The binder covers one face of a helix in a UspA domain-containing protein from Actinosynnema, together with part of a neighbouring loop. Arginines and glutamates surround small valine and alanine side chains on this surface.

Target sequence: MNIGAIVVGVDGSERCRKALAWAMDEAVAQGRPLHVVNAWELCDEGERVSRARSVALVERLLRQVCDGRDVVPEVVRHSVRGCASEVLSRRARGQAMLVLGEEGKVSASAPVVVAPAPRGPVD

Starting minibinder, 64 residues: MPEDFGGTREQFESALAAAKEKGKRAALEFLIDVIEFFQNHEPSPGDQEIFEAAREEFEELLDN

All structures and outcomes here are computed rather than measured, with each mutation's effect inferred from how a prediction model scores the interface.

The binder's second helix meets target Arg48 to Val55, while its third runs from target Val49 to Arg63. Each mutant is compared with the baseline, the best design up to that point.

## Mutant 1: Q39E

Q39E is superior to the starting design by the score. Binder Gln39 hydrogen-bonds to target Arg51 and rests against target Val55. Glutamate keeps the Val55 contact and turns the hydrogen bond into a salt bridge, probably benefiting from added charge at the same reach. Q39E enters the baseline.

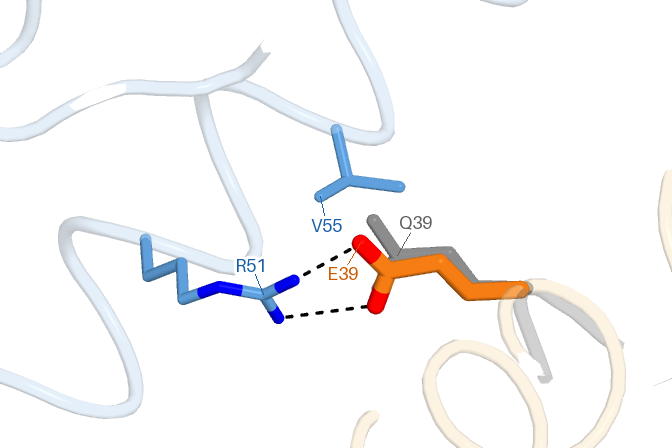
Q39E beside target Arg51 and Val55, with the old side chain gray, the new one orange and target residues blue. Each close-up shows one of several predicted models, with close polar atoms joined by dashes; a bond that most other predictions lack is treated as absent in the text.

## Mutant 2: E36D + F58I + L62E

E36D + F58I + L62E is far inferior by the score, and no reliable pose emerges. In the baseline, binder Glu36 pairs with target Arg48, Phe58 covers target Val49, Ala52, Arg53 and Ala56, and Leu62 meets target Val49 and Arg53. Shortening the acid, removing the ring and charging a nonpolar contact could each contribute.

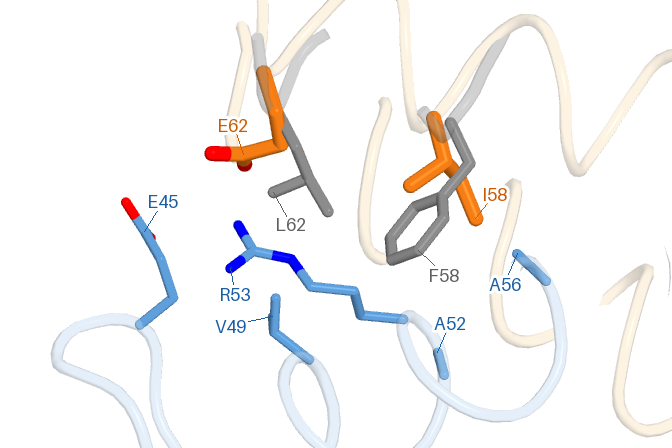
F58I and L62E, laid onto the earlier pose, near target Val49, Ala52, Arg53 and Ala56.

## Mutant 3: I35K

By the score, I35K falls far below the baseline. Binder Ile35 packs against target Val55, whereas lysine finds no lasting partner. The binder shifts, gaining contacts that include Leu28 with target Val49 but losing its salt bridges from Glu39 to target Arg51 and Glu52 to target Arg63. A positive charge seems ill suited to this nonpolar spot among arginines.

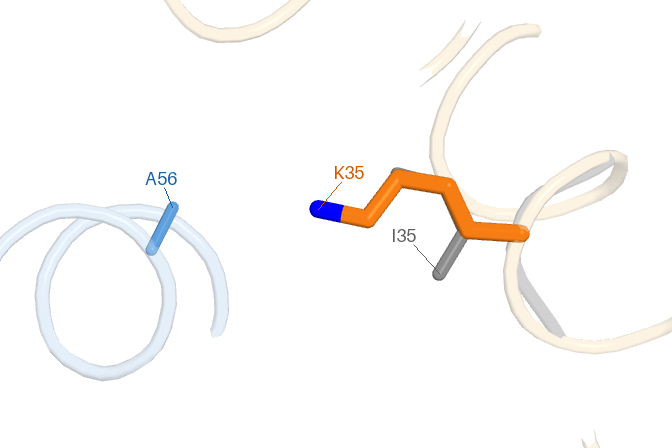
I35K near target Ala56, with the old binder laid onto the new pose.

## Mutant 4: E52L

E52L is about level with the baseline and is not kept. Leucine at binder position 52 retains the packing against target Arg63 but gives up the salt bridge. Binder Arg55 also loses contact with the like-charged target Arg60, which may offset that loss.

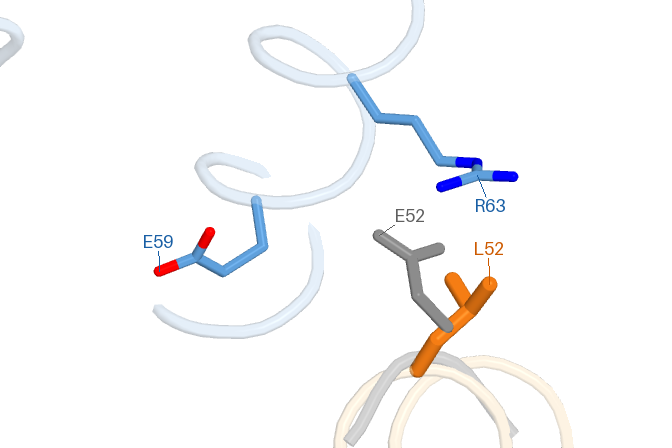
E52L with target Glu59 and Arg63.

## Mutant 5: R25N + E39N + E52Y

The score places R25N + E39N + E52Y far below the baseline, with no dependable pose. The mutations replace binder Arg25, which hydrogen-bonds to the backbone of target Glu45, and the acids that pair with target Arg51 and Arg63. Their separate effects cannot be resolved.

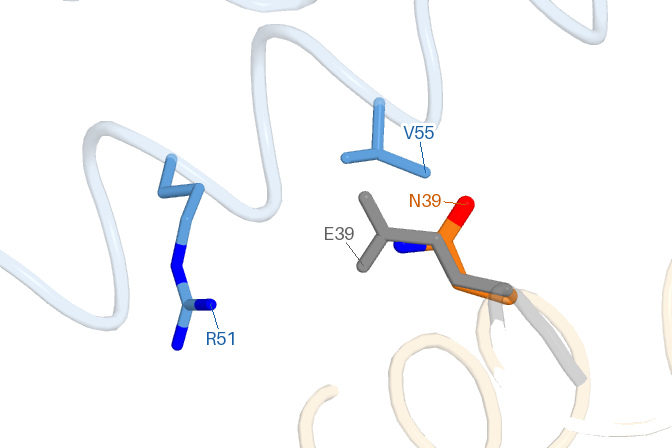
E39N with target Arg51 and Val55.

## Mutant 6: L62V

L62V leaves the score essentially unchanged, so the baseline keeps Leu62. The shorter valine still touches target Arg53 but no longer reaches target Val49, suggesting that this particular contact is dispensable.

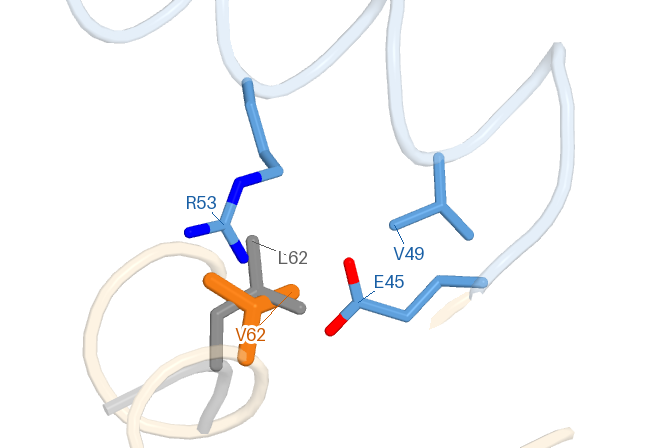
L62V with target Glu45, Val49 and Arg53.

## Mutant 7: R25K + I32V + E59R

R25K + I32V + E59R is greatly inferior and cannot be placed with confidence. Binder Arg25 normally holds the target loop, Ile32 lies against target Arg48, Val49 and Ala52, and Glu59 pairs with target Arg60. Reversing that last charge could cause repulsion, although no mutation is isolated here.

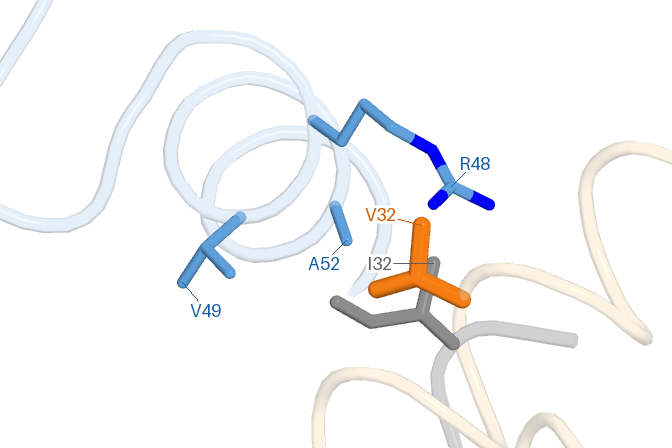
I32V with target Arg48, Val49 and Ala52.

## Mutant 8: R55E

R55E proves inferior by the score. Binder Arg55 lies across target Ala56, Glu59 and Arg60, despite sharing a charge with the last. Glutamate trades these contacts for a salt bridge to target Arg63. The long side chain's packing apparently matters more than the improved charge match.

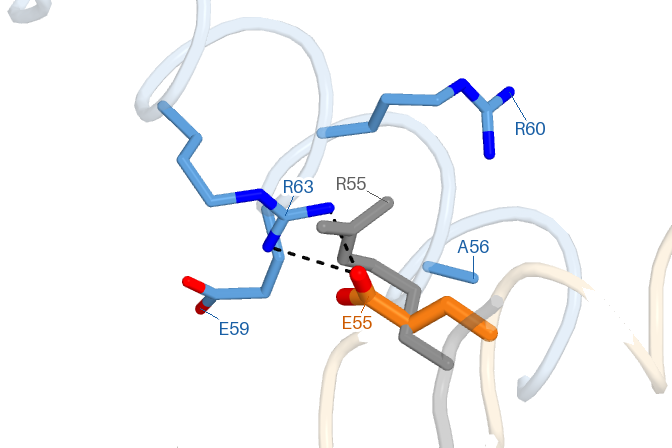
R55E with target Ala56, Glu59, Arg60 and Arg63.

## Mutant 9: E39D + Q48M + F58M

With E39D + Q48M + F58M, the score is far inferior and the pose uncertain. The acid facing target Arg51 is shortened, and a flexible chain replaces the ring covering target Val49 to Ala56. Either may matter more than replacing binder Gln48, which only grazes target Glu59.

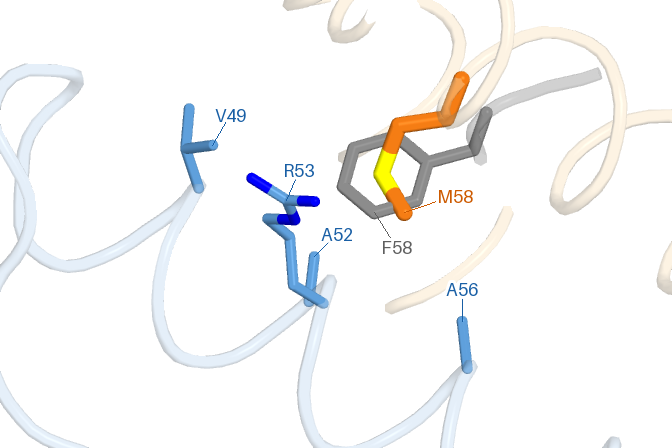
F58M with target Val49, Ala52, Arg53 and Ala56.

## Mutant 10: D33Y

D33Y is inferior to the baseline. Binder Asp33 forms a salt bridge with target Arg48, while tyrosine makes no stable target contact. The lost charge pair is the likely cause.

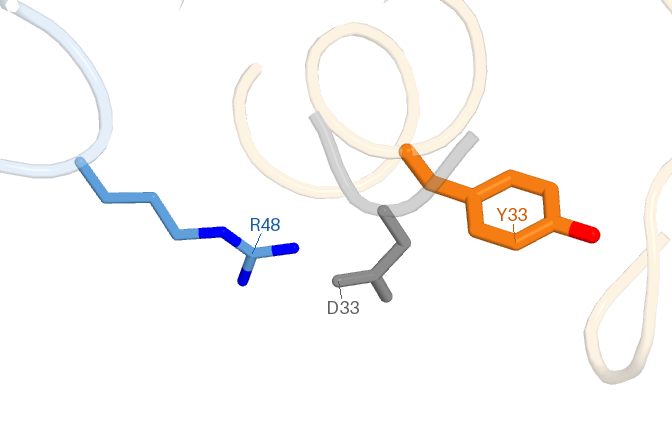
D33Y with target Arg48.

## Mutant 11: R25Y + E39S + R55Q

R25Y + E39S + R55Q ranks far lower by the score and yields no trustworthy pose. It replaces the binder's anchor to target Glu45, its acid facing target Arg51 and its arginine lying over target Ala56. All three are plausible contributors.

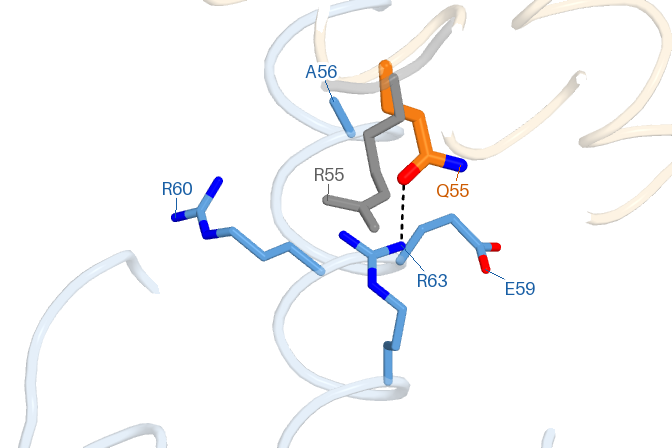
R55Q with target Ala56, Glu59, Arg60 and Arg63.

## Mutant 12: E36Q

The score finds E36Q inferior. Binder Glu36 forms a salt bridge with target Arg48, which the similarly sized but neutral glutamine only brushes. This points to a need for the negative charge.

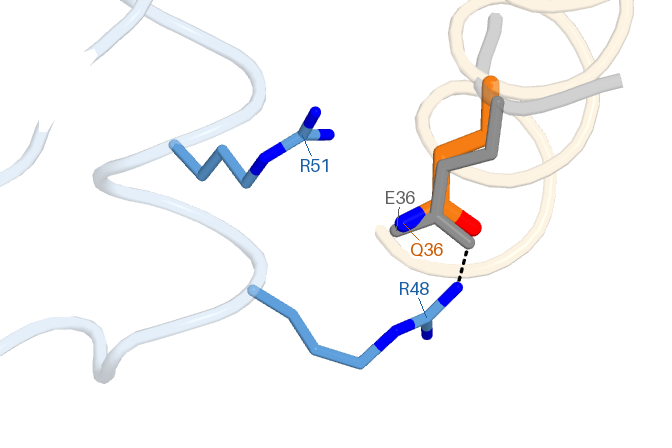
E36Q with target Arg48 and Arg51.

## Mutant 13: R25Y

R25Y alone is far inferior by the score, leaving no convincing pose. Binder Arg25 hydrogen-bonds to the backbone of target Glu45, and a rigid, neutral tyrosine presumably cannot reproduce that long polar reach. This mutation could by itself account for the outcome of mutant 11.

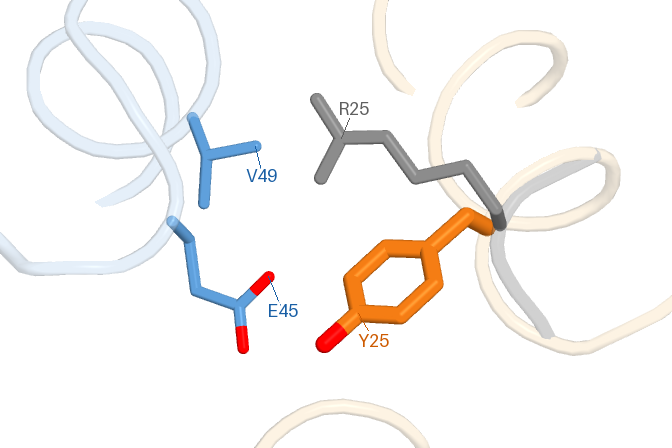
R25Y, laid onto the earlier pose, near target Glu45 and Val49.

## Mutant 14: E36D

E36D is inferior by the score. Aspartate keeps the binder's salt bridge to target Arg48 and adds one to target Arg51, so the contacts do not explain the result. Together with E36Q, it suggests that both length and charge matter here.

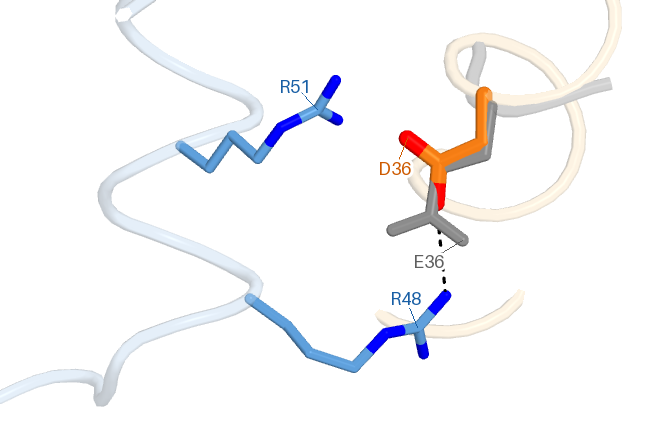
E36D with target Arg48 and Arg51.

## Mutant 15: I32V

I32V is superior by the score and joins Q39E in the baseline. Valine meets the same target residues as isoleucine: Arg48, Val49 and Ala52. Elsewhere, binder Gln48 gains a hydrogen bond to target Arg63. The smaller side chain may let the helices settle together better, and it is unlikely to be the sole cause of mutant 7's decline.

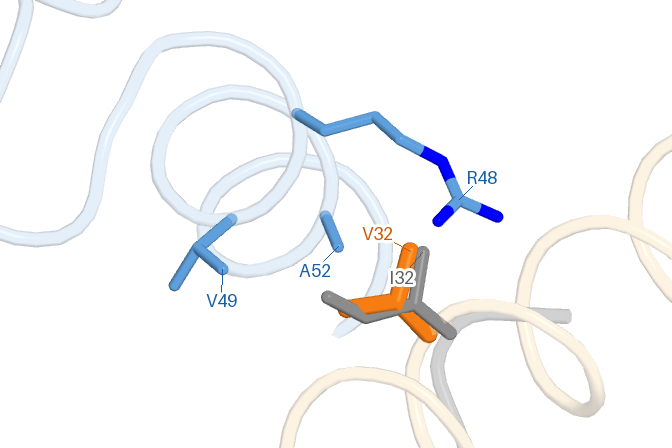
I32V with target Arg48, Val49 and Ala52.

## Mutant 16: E29T + E36R + R55Q

Against the new baseline, E29T + E36R + R55Q is far inferior, with no reliable placement. Binder Glu29 scarcely meets target Arg48, but Glu36 pairs with it, so arginine at position 36 may be repelled. Replacing binder Arg55 also puts its packing against target Ala56, Glu59 and Arg60 at risk.

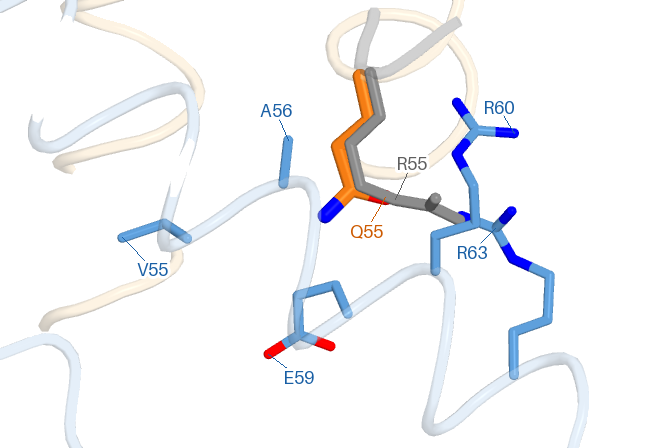
R55Q with target Val55, Ala56, Glu59, Arg60 and Arg63.

## Mutant 17: E36K

E36K comes out inferior by the score. Binder Glu36 both packs against and pairs with target Arg48, whereas lysine holds no consistent target contact, as might be expected when like charges face each other.

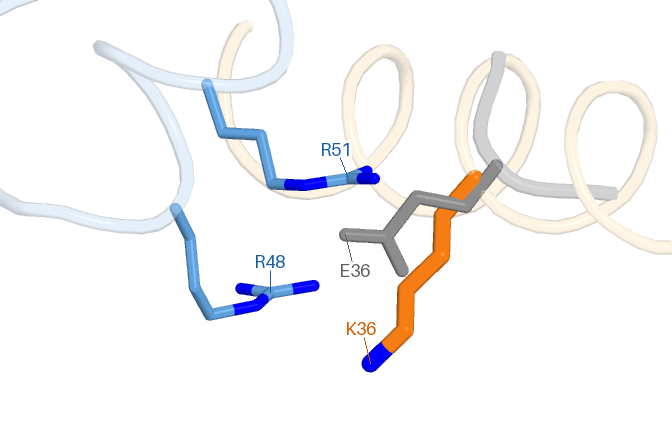
E36K with target Arg48 and Arg51.

## Mutant 18: E21A + E52L + E56R

E21A + E52L + E56R is superior by the score, and all three mutations are kept. Binder Leu52 packs against target Arg63 in place of a salt bridge. That arginine also loses its hydrogen bond with binder Gln48 and its unfavorable proximity to binder Arg55. Binder positions 21 and 56 make no lasting target contact before or after. E52L alone was neutral on an earlier baseline, and the contacts do not establish which mutation produces the gain.

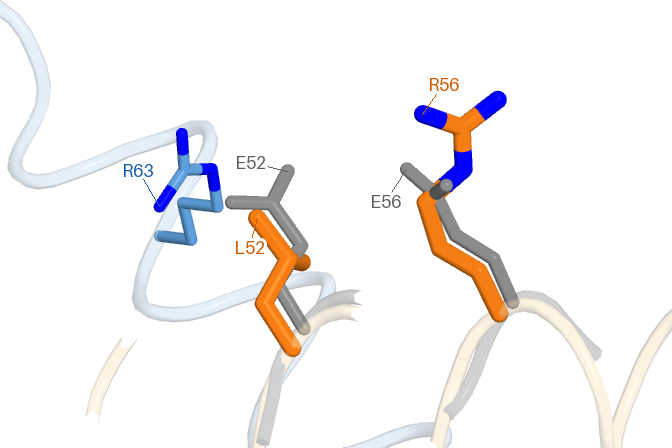
E52L and E56R with target Arg63.

## The final design and the target's preferences

The best design overall carries E21A + I32V + Q39E + E52L + E56R. It is far superior to the start by the score, and its interface is predicted with confidence.

Final sequence: MPEDFGGTREQFESALAAAKAKGKRAALEFLVDVIEFFENHEPSPGDQEIFLAARREFEELLDN

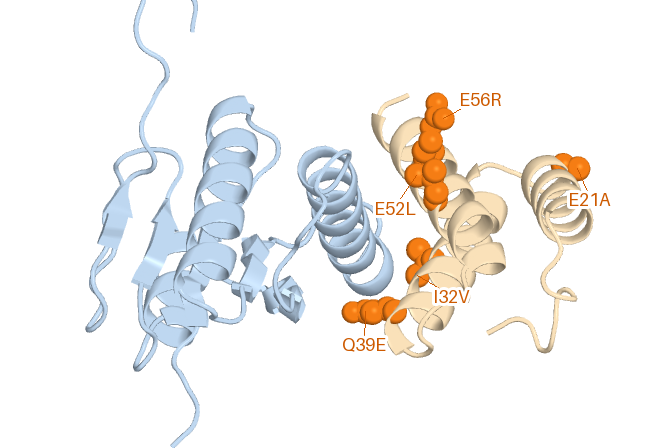
The final complex, with the target pale blue, the binder pale orange and side chains that differ from the start as orange spheres.

The predictions favor acids along the binder's second helix: Asp33 and Glu36 against target Arg48, and Glu39 against target Arg51. Binder Arg25 anchors the loop at target Glu45, with both a backbone hydrogen bond and a salt bridge in the final model. Nonpolar side chains suit the middle of the site, with binder Val32 over target Val49 and Ala52, and Ile35 against target Val55.

On the third helix, the predictions favor keeping the long Arg55 over target Ala56 and Glu59. Binder Phe51 against target Glu59, Phe58 over target Val49, Ala52 and Arg53, and Glu59 paired with target Arg60 complete the modelled interface, although none is tested alone. Binder position 52 accepts glutamate or leucine, and position 62 leucine or valine.

The changes to avoid, by these predictions, are tyrosine at binder position 25 or 33, lysine at 35, a shorter, neutral or positive residue at 36, and glutamate at 55, even when the replacement offers a new salt bridge.